Side-chain replacements in a minibinder against a Parasutterella antidote protein

A binder at this site had to cover a largely helical surface where aromatic and aliphatic side chains lay among acidic, basic and amide groups. The chemical problem was to shield the nonpolar parts from water while leaving the polar ones solvated or paired. The target was a putative addiction module antidote protein from Parasutterella, possibly a single domain of it, and the binder was a 67-residue miniprotein.

Target sequence: MDVDDFIRDDKSAAVFLNEMIRLDSGDGSMVRLAIGNIIKCHNVSEIAKTACVSRASLYSAFNKDGNPSFDMVQKVLAAMGLGIQFVPLENR

Starting binder: SEEEEIARGIEANPEFREIGRALRRHIRAAEEAIASGRGPGRARRALRRLLRARRILLSFYRKNLKQ

In silico complex, binder last:
Amino acid sequence: MDVDDFIRDDKSAAVFLNEMIRLDSGDGSMVRLAIGNIIKCHNVSEIAKTACVSRASLYSAFNKDGNPSFDMVQKVLAAMGLGIQFVPLENR
Amino acid sequence: SEEEEIARGIEANPEFREIGRALRRHIRAAEEAIASGRGPGRARRALRRLLRARRILLSFYRKNLKQ
């Protein structure tokens, strides 16, 4: 695996997640689905190991009806090389 | 068309079907807003973002197929 390929994959995942949060109605369902889709494009077993959770927990947490703790979300994102950045909501 | 083939390909995979359908709904809504002239600048920006997101999802799907 090339380091440049890994960096490009992380940037694509971040772009995708940032767009999916714009579609989210505020209940987190779109964000959870998007994370679940990204997990499936990585080594699921390696993410589960790094985040200290089971594969079953990843699949149940990151779907439309999941309810992962914030700690779980942060650990899973970190395992995929993703960080959290806060931006102000657009004008209301 | 290319857009129809992309949408069909994503939605044929049960793992990506839900988010693919959500993207299609939002793309359709943006297209309707453009056609109606209600906030067309915002709608065009949203459509560009949505199409970009769907192309990224397609790339994830293609990586999944290689595994």
């Amino acid at each position: 695996m090339d380091v440049d390929d890994f960096i490009r994959d992380d940037k694509s995942a971040a772009v995708f997640l940032n767009e999916m949060i714009r579609l989210d109605s505020g209940d987190g369902s779109m964000v959870r689905l998007a994370i679940g889709n990204i997990i499936k494009c990585h080594n699921v077993s390696e993410i589960a190991k790094t985040a200290c959770v089971s594969r079953a927990s990843l699949y149940s947490a990151f779907n439309k009806d999941g309810n992962p703790s914030f700690d779980m979300v942060q650990k899973v994102l970190a395992a995929m090389g993703l960080g959290i950045q806060f931006v102000p909501l657009e004008n209301r | 068309s290319e857009e129809e083939e992309i949408a069909r390909g994503i939605e044929a995979n049960p793992e990506f079907r839900e988010i693919g359908r959500a993207l299609r709904r939002h793309i359709r809504a943006a297209e309707e807003a453009i056609a109606s002239g209600r906030g067309p600048g915002r709608a065009r920006r949203a459509l560009r973002r949505l199409l970009r997101a769907r192309r990224i999802l397609l790339s994830f799907y293609r990586k999944n197929l290689k595994q």

Every structure and binding outcome here was computed, and nothing was measured. Each step made one replacement in the best design so far, called the reference, and was compared with it.

The predicted binding call for R49Q, in the binder's third helix, was a large loss. Arg49 had rested against target Glu19 and Arg22, despite sharing a positive charge with the latter. With glutamine, the binder could not be placed reliably on the target. Arginine's reach or its charge near Glu19 may have outweighed the repulsion. The starting design remained the reference.

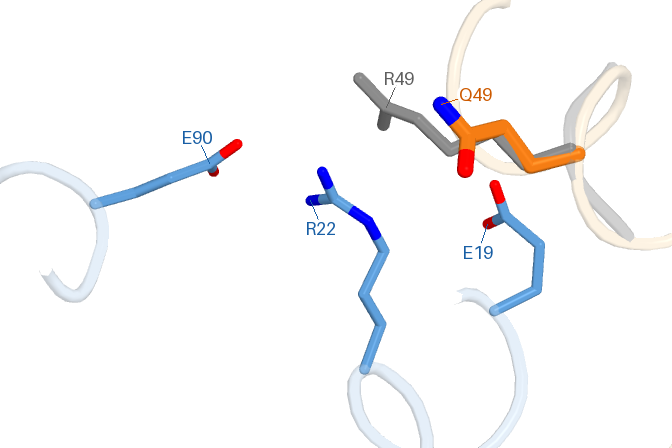
R49Q laid onto the earlier design's pose, with the old side chain in gray, the new one in orange, and target Glu19, Arg22 and Glu90 in blue. Dashes in these pictures mark polar contacts in a single prediction; only those that persist from model to model count as bonds in the text.

With E15D, in a binder loop, predicted binding improved greatly. Glu15 had simply lain against target Lys40. Aspartate kept that contact, formed a salt bridge with the lysine and added a backbone hydrogen bond to target Asn37. Being one methylene shorter probably positioned the same charge better. This variant became the reference.

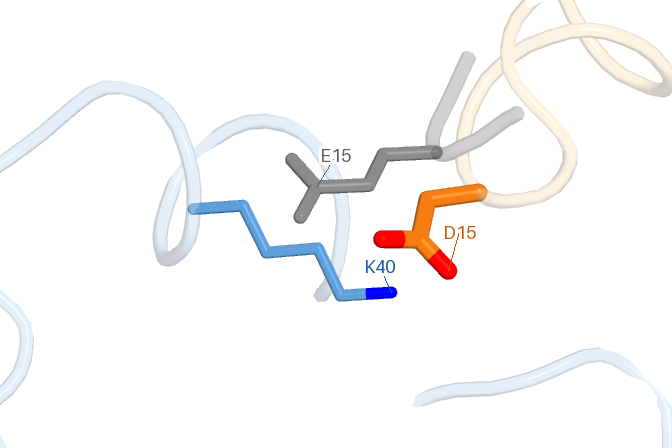
E15D beside target Lys40.

For R49F, the model expected binding to fall sharply. In the new reference, binder Arg49 formed a salt bridge with target Glu19 while still lying against target Arg22. Phenylalanine left no dependable bound arrangement. Since a polar and an aromatic neutral residue had both fared badly, the positive charge seemed important, and arginine stayed.

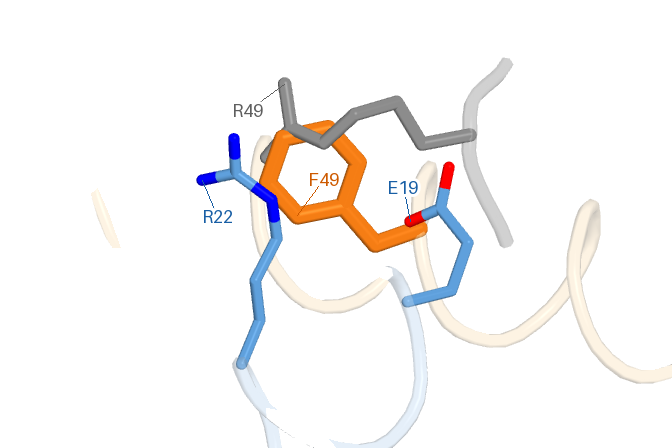
R49F with target Glu19 and Arg22.

In the N64E variant, the modelled bond with the target was weaker than in the reference. Asn64, late in the binder's third helix, had only grazed target Lys40 and Cys41, and glutamate brushed Lys40 alone. No salt bridge appeared, so the added charge may have lost some hydration for little return. The replacement was dropped.

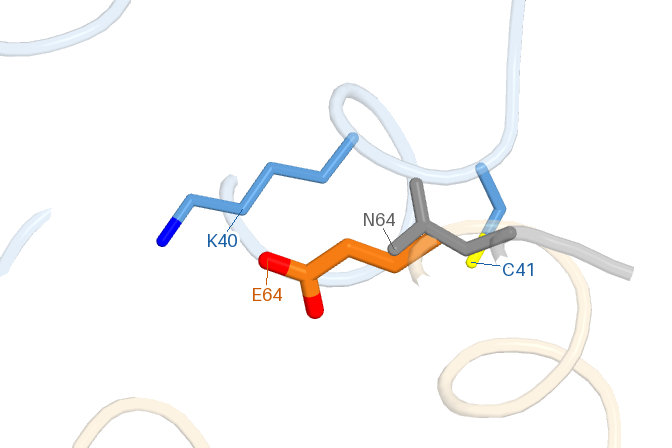
N64E with target Lys40 and Cys41.

The L23F variant was predicted to be a far worse binder than the reference. Leu23, in the binder's second helix, had sat against target Met20, and phenylalanine reached target Phe16 as well. The extra contact did not pay, perhaps because a rigid ring fitted poorly between the helices. Leucine was kept.

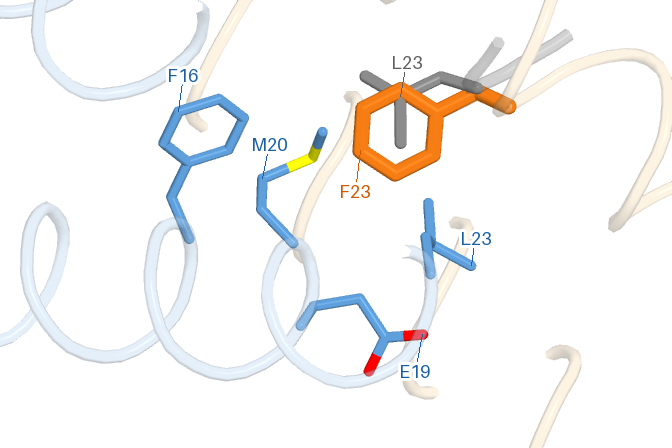
L23F among target Phe16, Glu19, Met20 and Leu23.

Computed binding after I56Y was much weaker. Ile56, in the binder's third helix, had nestled among target Ser12, Val15 and Phe16. The tyrosine variant gave no trustworthy complex to inspect, but a long ring with a polar tip was plausibly too much for that space. The reference stood.

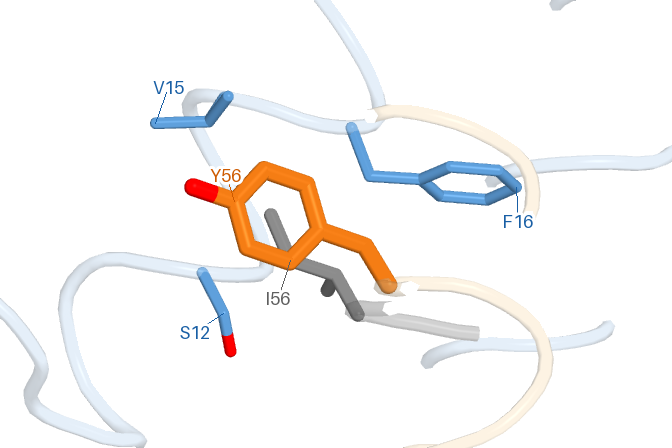
I56Y with target Ser12, Val15 and Phe16.

The computed call for F16M, in the binder loop next to Asp15, was a loss of binding. The binder's phenylalanine had covered target Asn37 and Cys41, whereas methionine only skimmed Asn37. A new contact between binder Leu23 and target Leu23 did not compensate. A flexible chain seemed a poor substitute for a flat ring, and it was not kept.

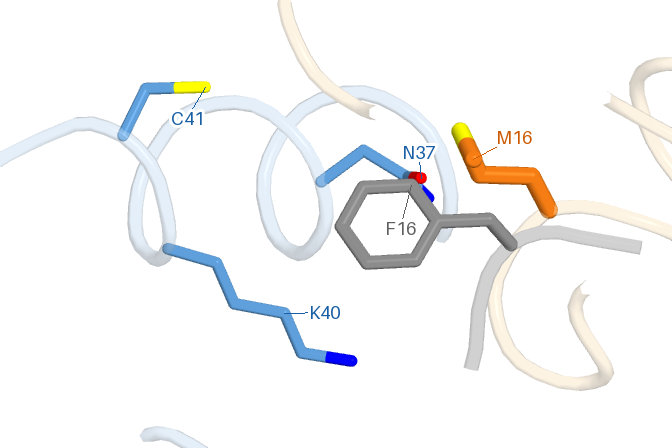
F16M with target Asn37, Lys40 and Cys41.

In the case of L57M, in the third helix, predicted binding suffered. Both side chains met target Phe16, but neighboring binder Ile56 lost its contact with that ring. The longer, unbranched methionine may have disturbed their shared packing, and leucine stayed.

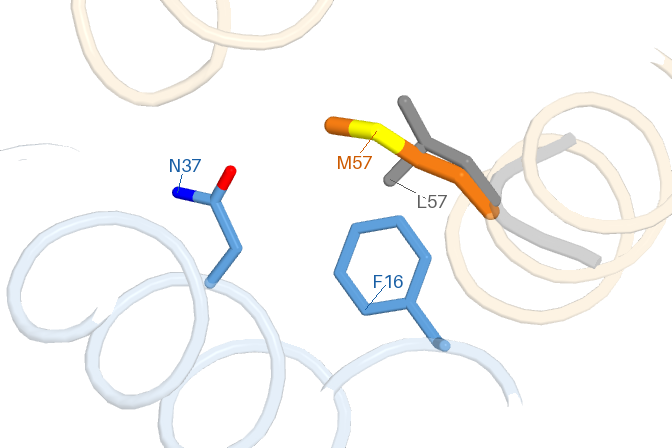
L57M with target Phe16 and Asn37.

For A22I, in the second helix, binding was expected to fall. Isoleucine touched target Met30, as alanine had. Elsewhere, binder Ile19 gained a contact with target Asn37, while binder Ile56 parted from target Phe16. The added bulk may have nudged the binder out of position. Alanine was retained.

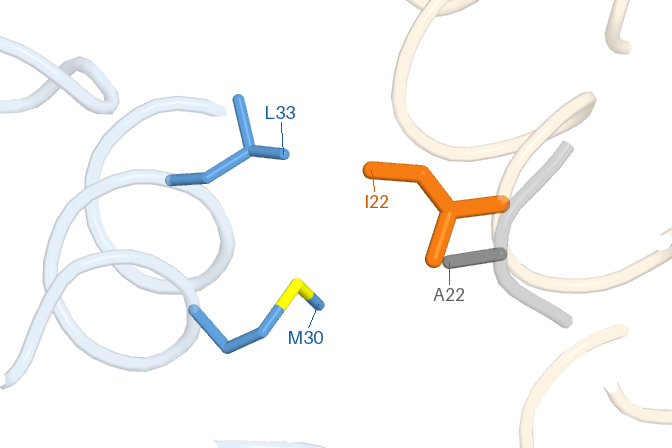
A22I with target Met30 and Leu33.

In the F16W variant, the predicted bond with the target was stronger than in the reference. Tryptophan lay against target Asn37 and gave up target Cys41, which was picked up by Gln67 at the binder's C terminus. Taken with the methionine result, this suggested that a broad aromatic face suited the flat amide of Asn37, although the new terminal contact could also have helped. E15D/F16W became the reference.

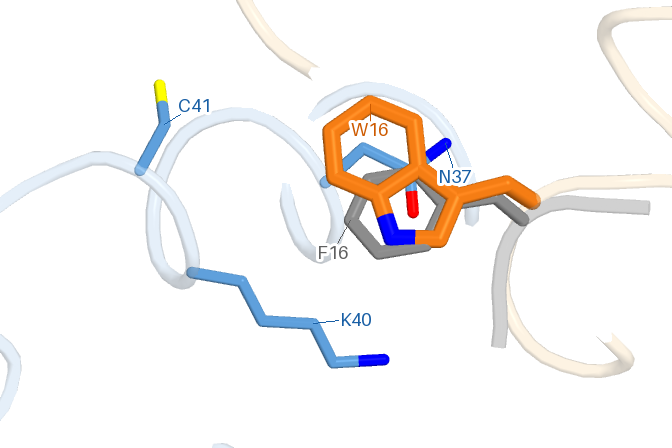
F16W with target Asn37, Lys40 and Cys41.

The L57V variant was modelled as a worse binder than the reference. Valine still touched target Phe16, and binder Asp15, Trp16 and Ile19 gained contacts with target Asn37, Phe16 and Met20, respectively. However, binder Gln67 lost both its packing against target Cys41 and its hydrogen bond to that residue's backbone. With both a longer and a shorter side chain disfavored, leucine's shape appeared to fit best, and it stayed.

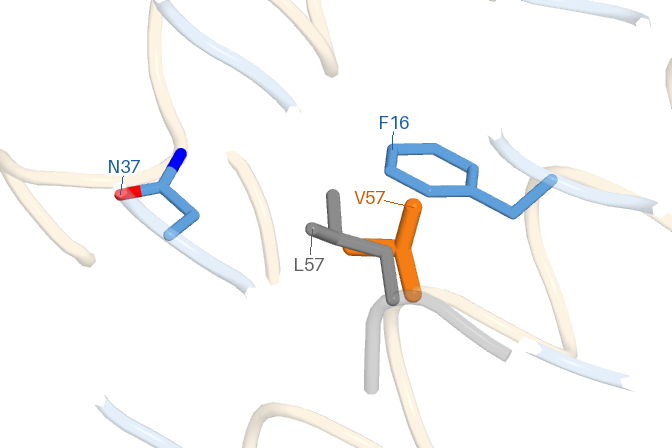
L57V with target Phe16 and Asn37.

Predicted binding after L23Q was weaker. Glutamine lay against target Met20 just as the binder's leucine had, so the contacts alone did not explain the result. One likely cost was putting a polar amide against a nonpolar side chain. The replacement was set aside.

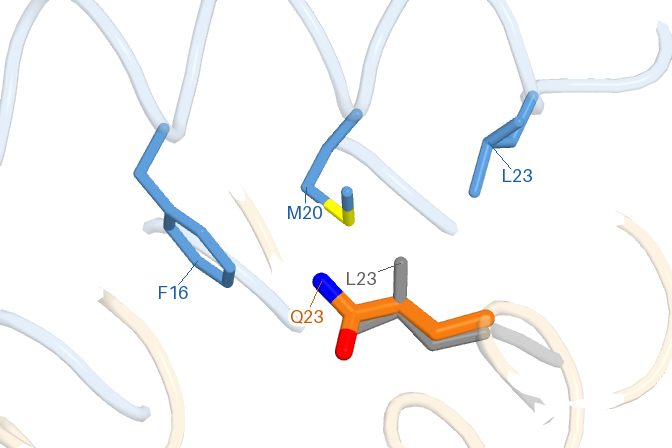
L23Q with target Phe16, Met20 and Leu23.

The predicted binding call for I19V, in the second helix, was essentially no change. Binder Ile19 had contacted target Leu33 and Ala34. Valine kept Leu33 and traded Ala34 for target Phe16 and Met20, apparently an even exchange of nonpolar partners. The reference kept isoleucine.

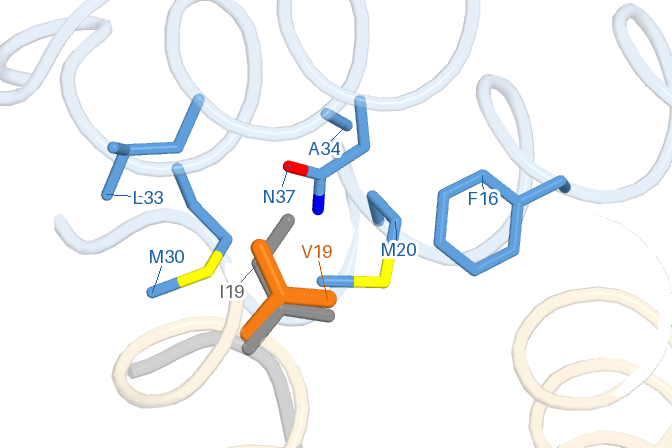
I19V among target Phe16, Met20, Met30, Leu33, Ala34 and Asn37.

With K63R, in the third helix, computed binding was practically unaffected. Both basic side chains formed a salt bridge with target Asp9, which may be why they were interchangeable. Arginine added a hydrogen bond to the backbone of target Cys41 without evident benefit, and lysine stayed.

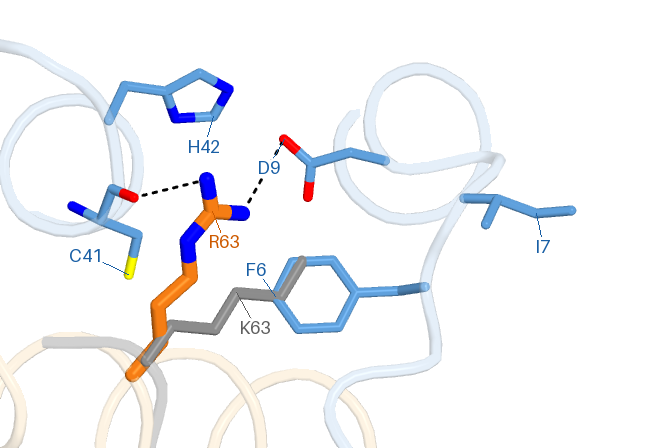
K63R with target Phe6, Ile7, Asp9, Cys41 and His42.

For L23M, the model expected binding to fall. Methionine preserved the contact with target Met20, while binder Asp15 regained a backbone hydrogen bond to target Asn37 and binder Glu18 reached target Lys64. These gains did not account for the decline. Aromatic, polar and flexible nonpolar replacements had all trailed leucine, which pointed to a preference for its shape. The reference was unchanged.

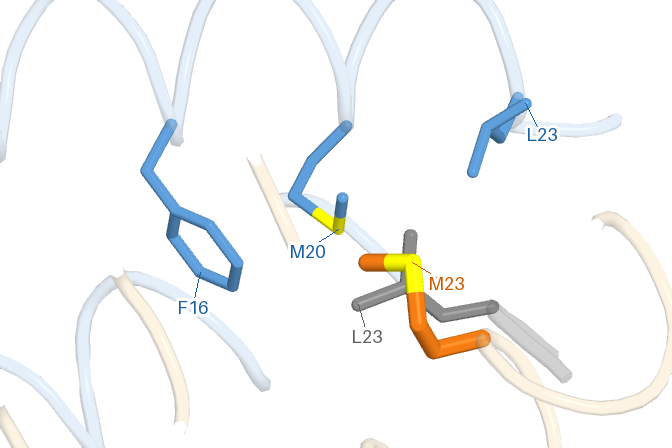
L23M with target Phe16, Met20 and Leu23.

In the N64M variant, the computed bond with the target was stronger than in the reference. Where asparagine had made only glancing contact, methionine settled against target Lys40 and Cys41. Binder Lys63 also reached Cys41, and binder Ile19 met target Met20. A nonpolar chain probably matched the cysteine and the lysine's hydrocarbon stem better than asparagine or glutamate did. The replacement was carried forward.

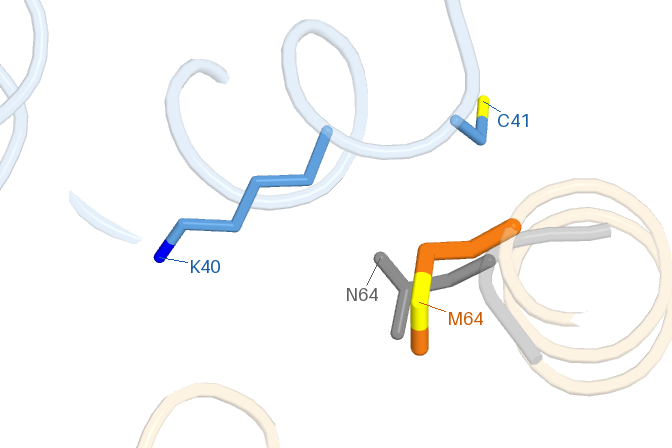
N64M with target Lys40 and Cys41.

The L58R variant was predicted to be about as good a binder as the reference. Neither residue at this third-helix position made lasting contact with the target, which probably explained why so different a side chain mattered so little. Leucine was left in place.

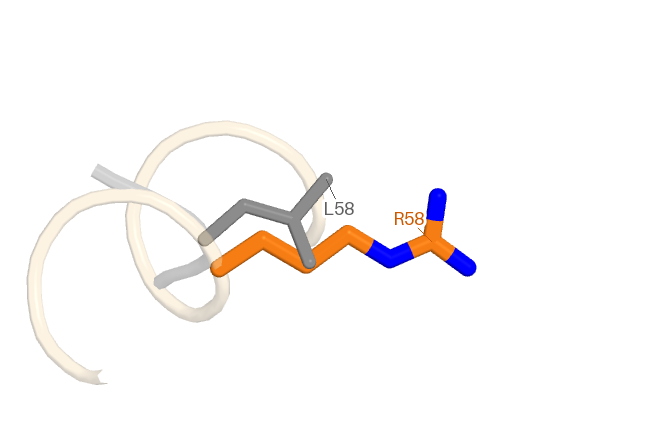
L58R, with no target residue near enough to be drawn.

The best-ranked design of the series was E15D/F16W/N64M, which had a confidently modelled interface and was predicted to bind far better than the starting design.

Final binder: SEEEEIARGIEANPDWREIGRALRRHIRAAEEAIASGRGPGRARRALRRLLRARRILLSFYRKMLKQ

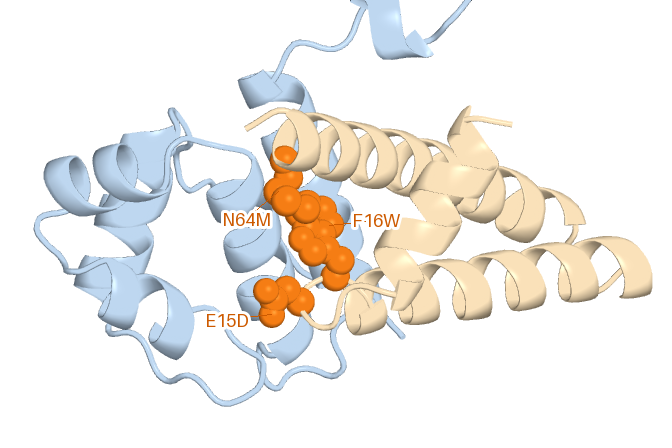
The final complex, with the target in pale blue, the binder in pale orange and the E15D/F16W/N64M side chains as orange spheres.

The predictions favored a center of closely fitted aliphatic side chains: binder Ile56 and Leu57 against target Phe16, binder Leu23 against target Met20, and isoleucine or valine at binder position 19 against target Leu33, with a small alanine at binder position 22. Binder Phe60 also spanned target Ser12, Ala13, Phe16, Ile38 and Cys41, although no step tested it. Around that center, they favored the binder's short acidic Asp15 by target Lys40, its broad aromatic Trp16 on target Asn37, its nonpolar Met64 on target Lys40 and Cys41, and its Arg49 by target Glu19. Lysine and arginine served equally at binder position 63, opposite target Asp9.

In the binder, the predictions weighed most heavily against neutral replacements for Arg49 and against the aromatic rings tried at positions 23 and 56. They also disfavored reshaping Leu23 or Leu57, adding bulk at position 22, losing the ring at position 16 and placing an acid at position 64. Several disfavored variants gained contacts, so matching shape and polarity appeared to be a better guide to predicted binding than adding contacts alone.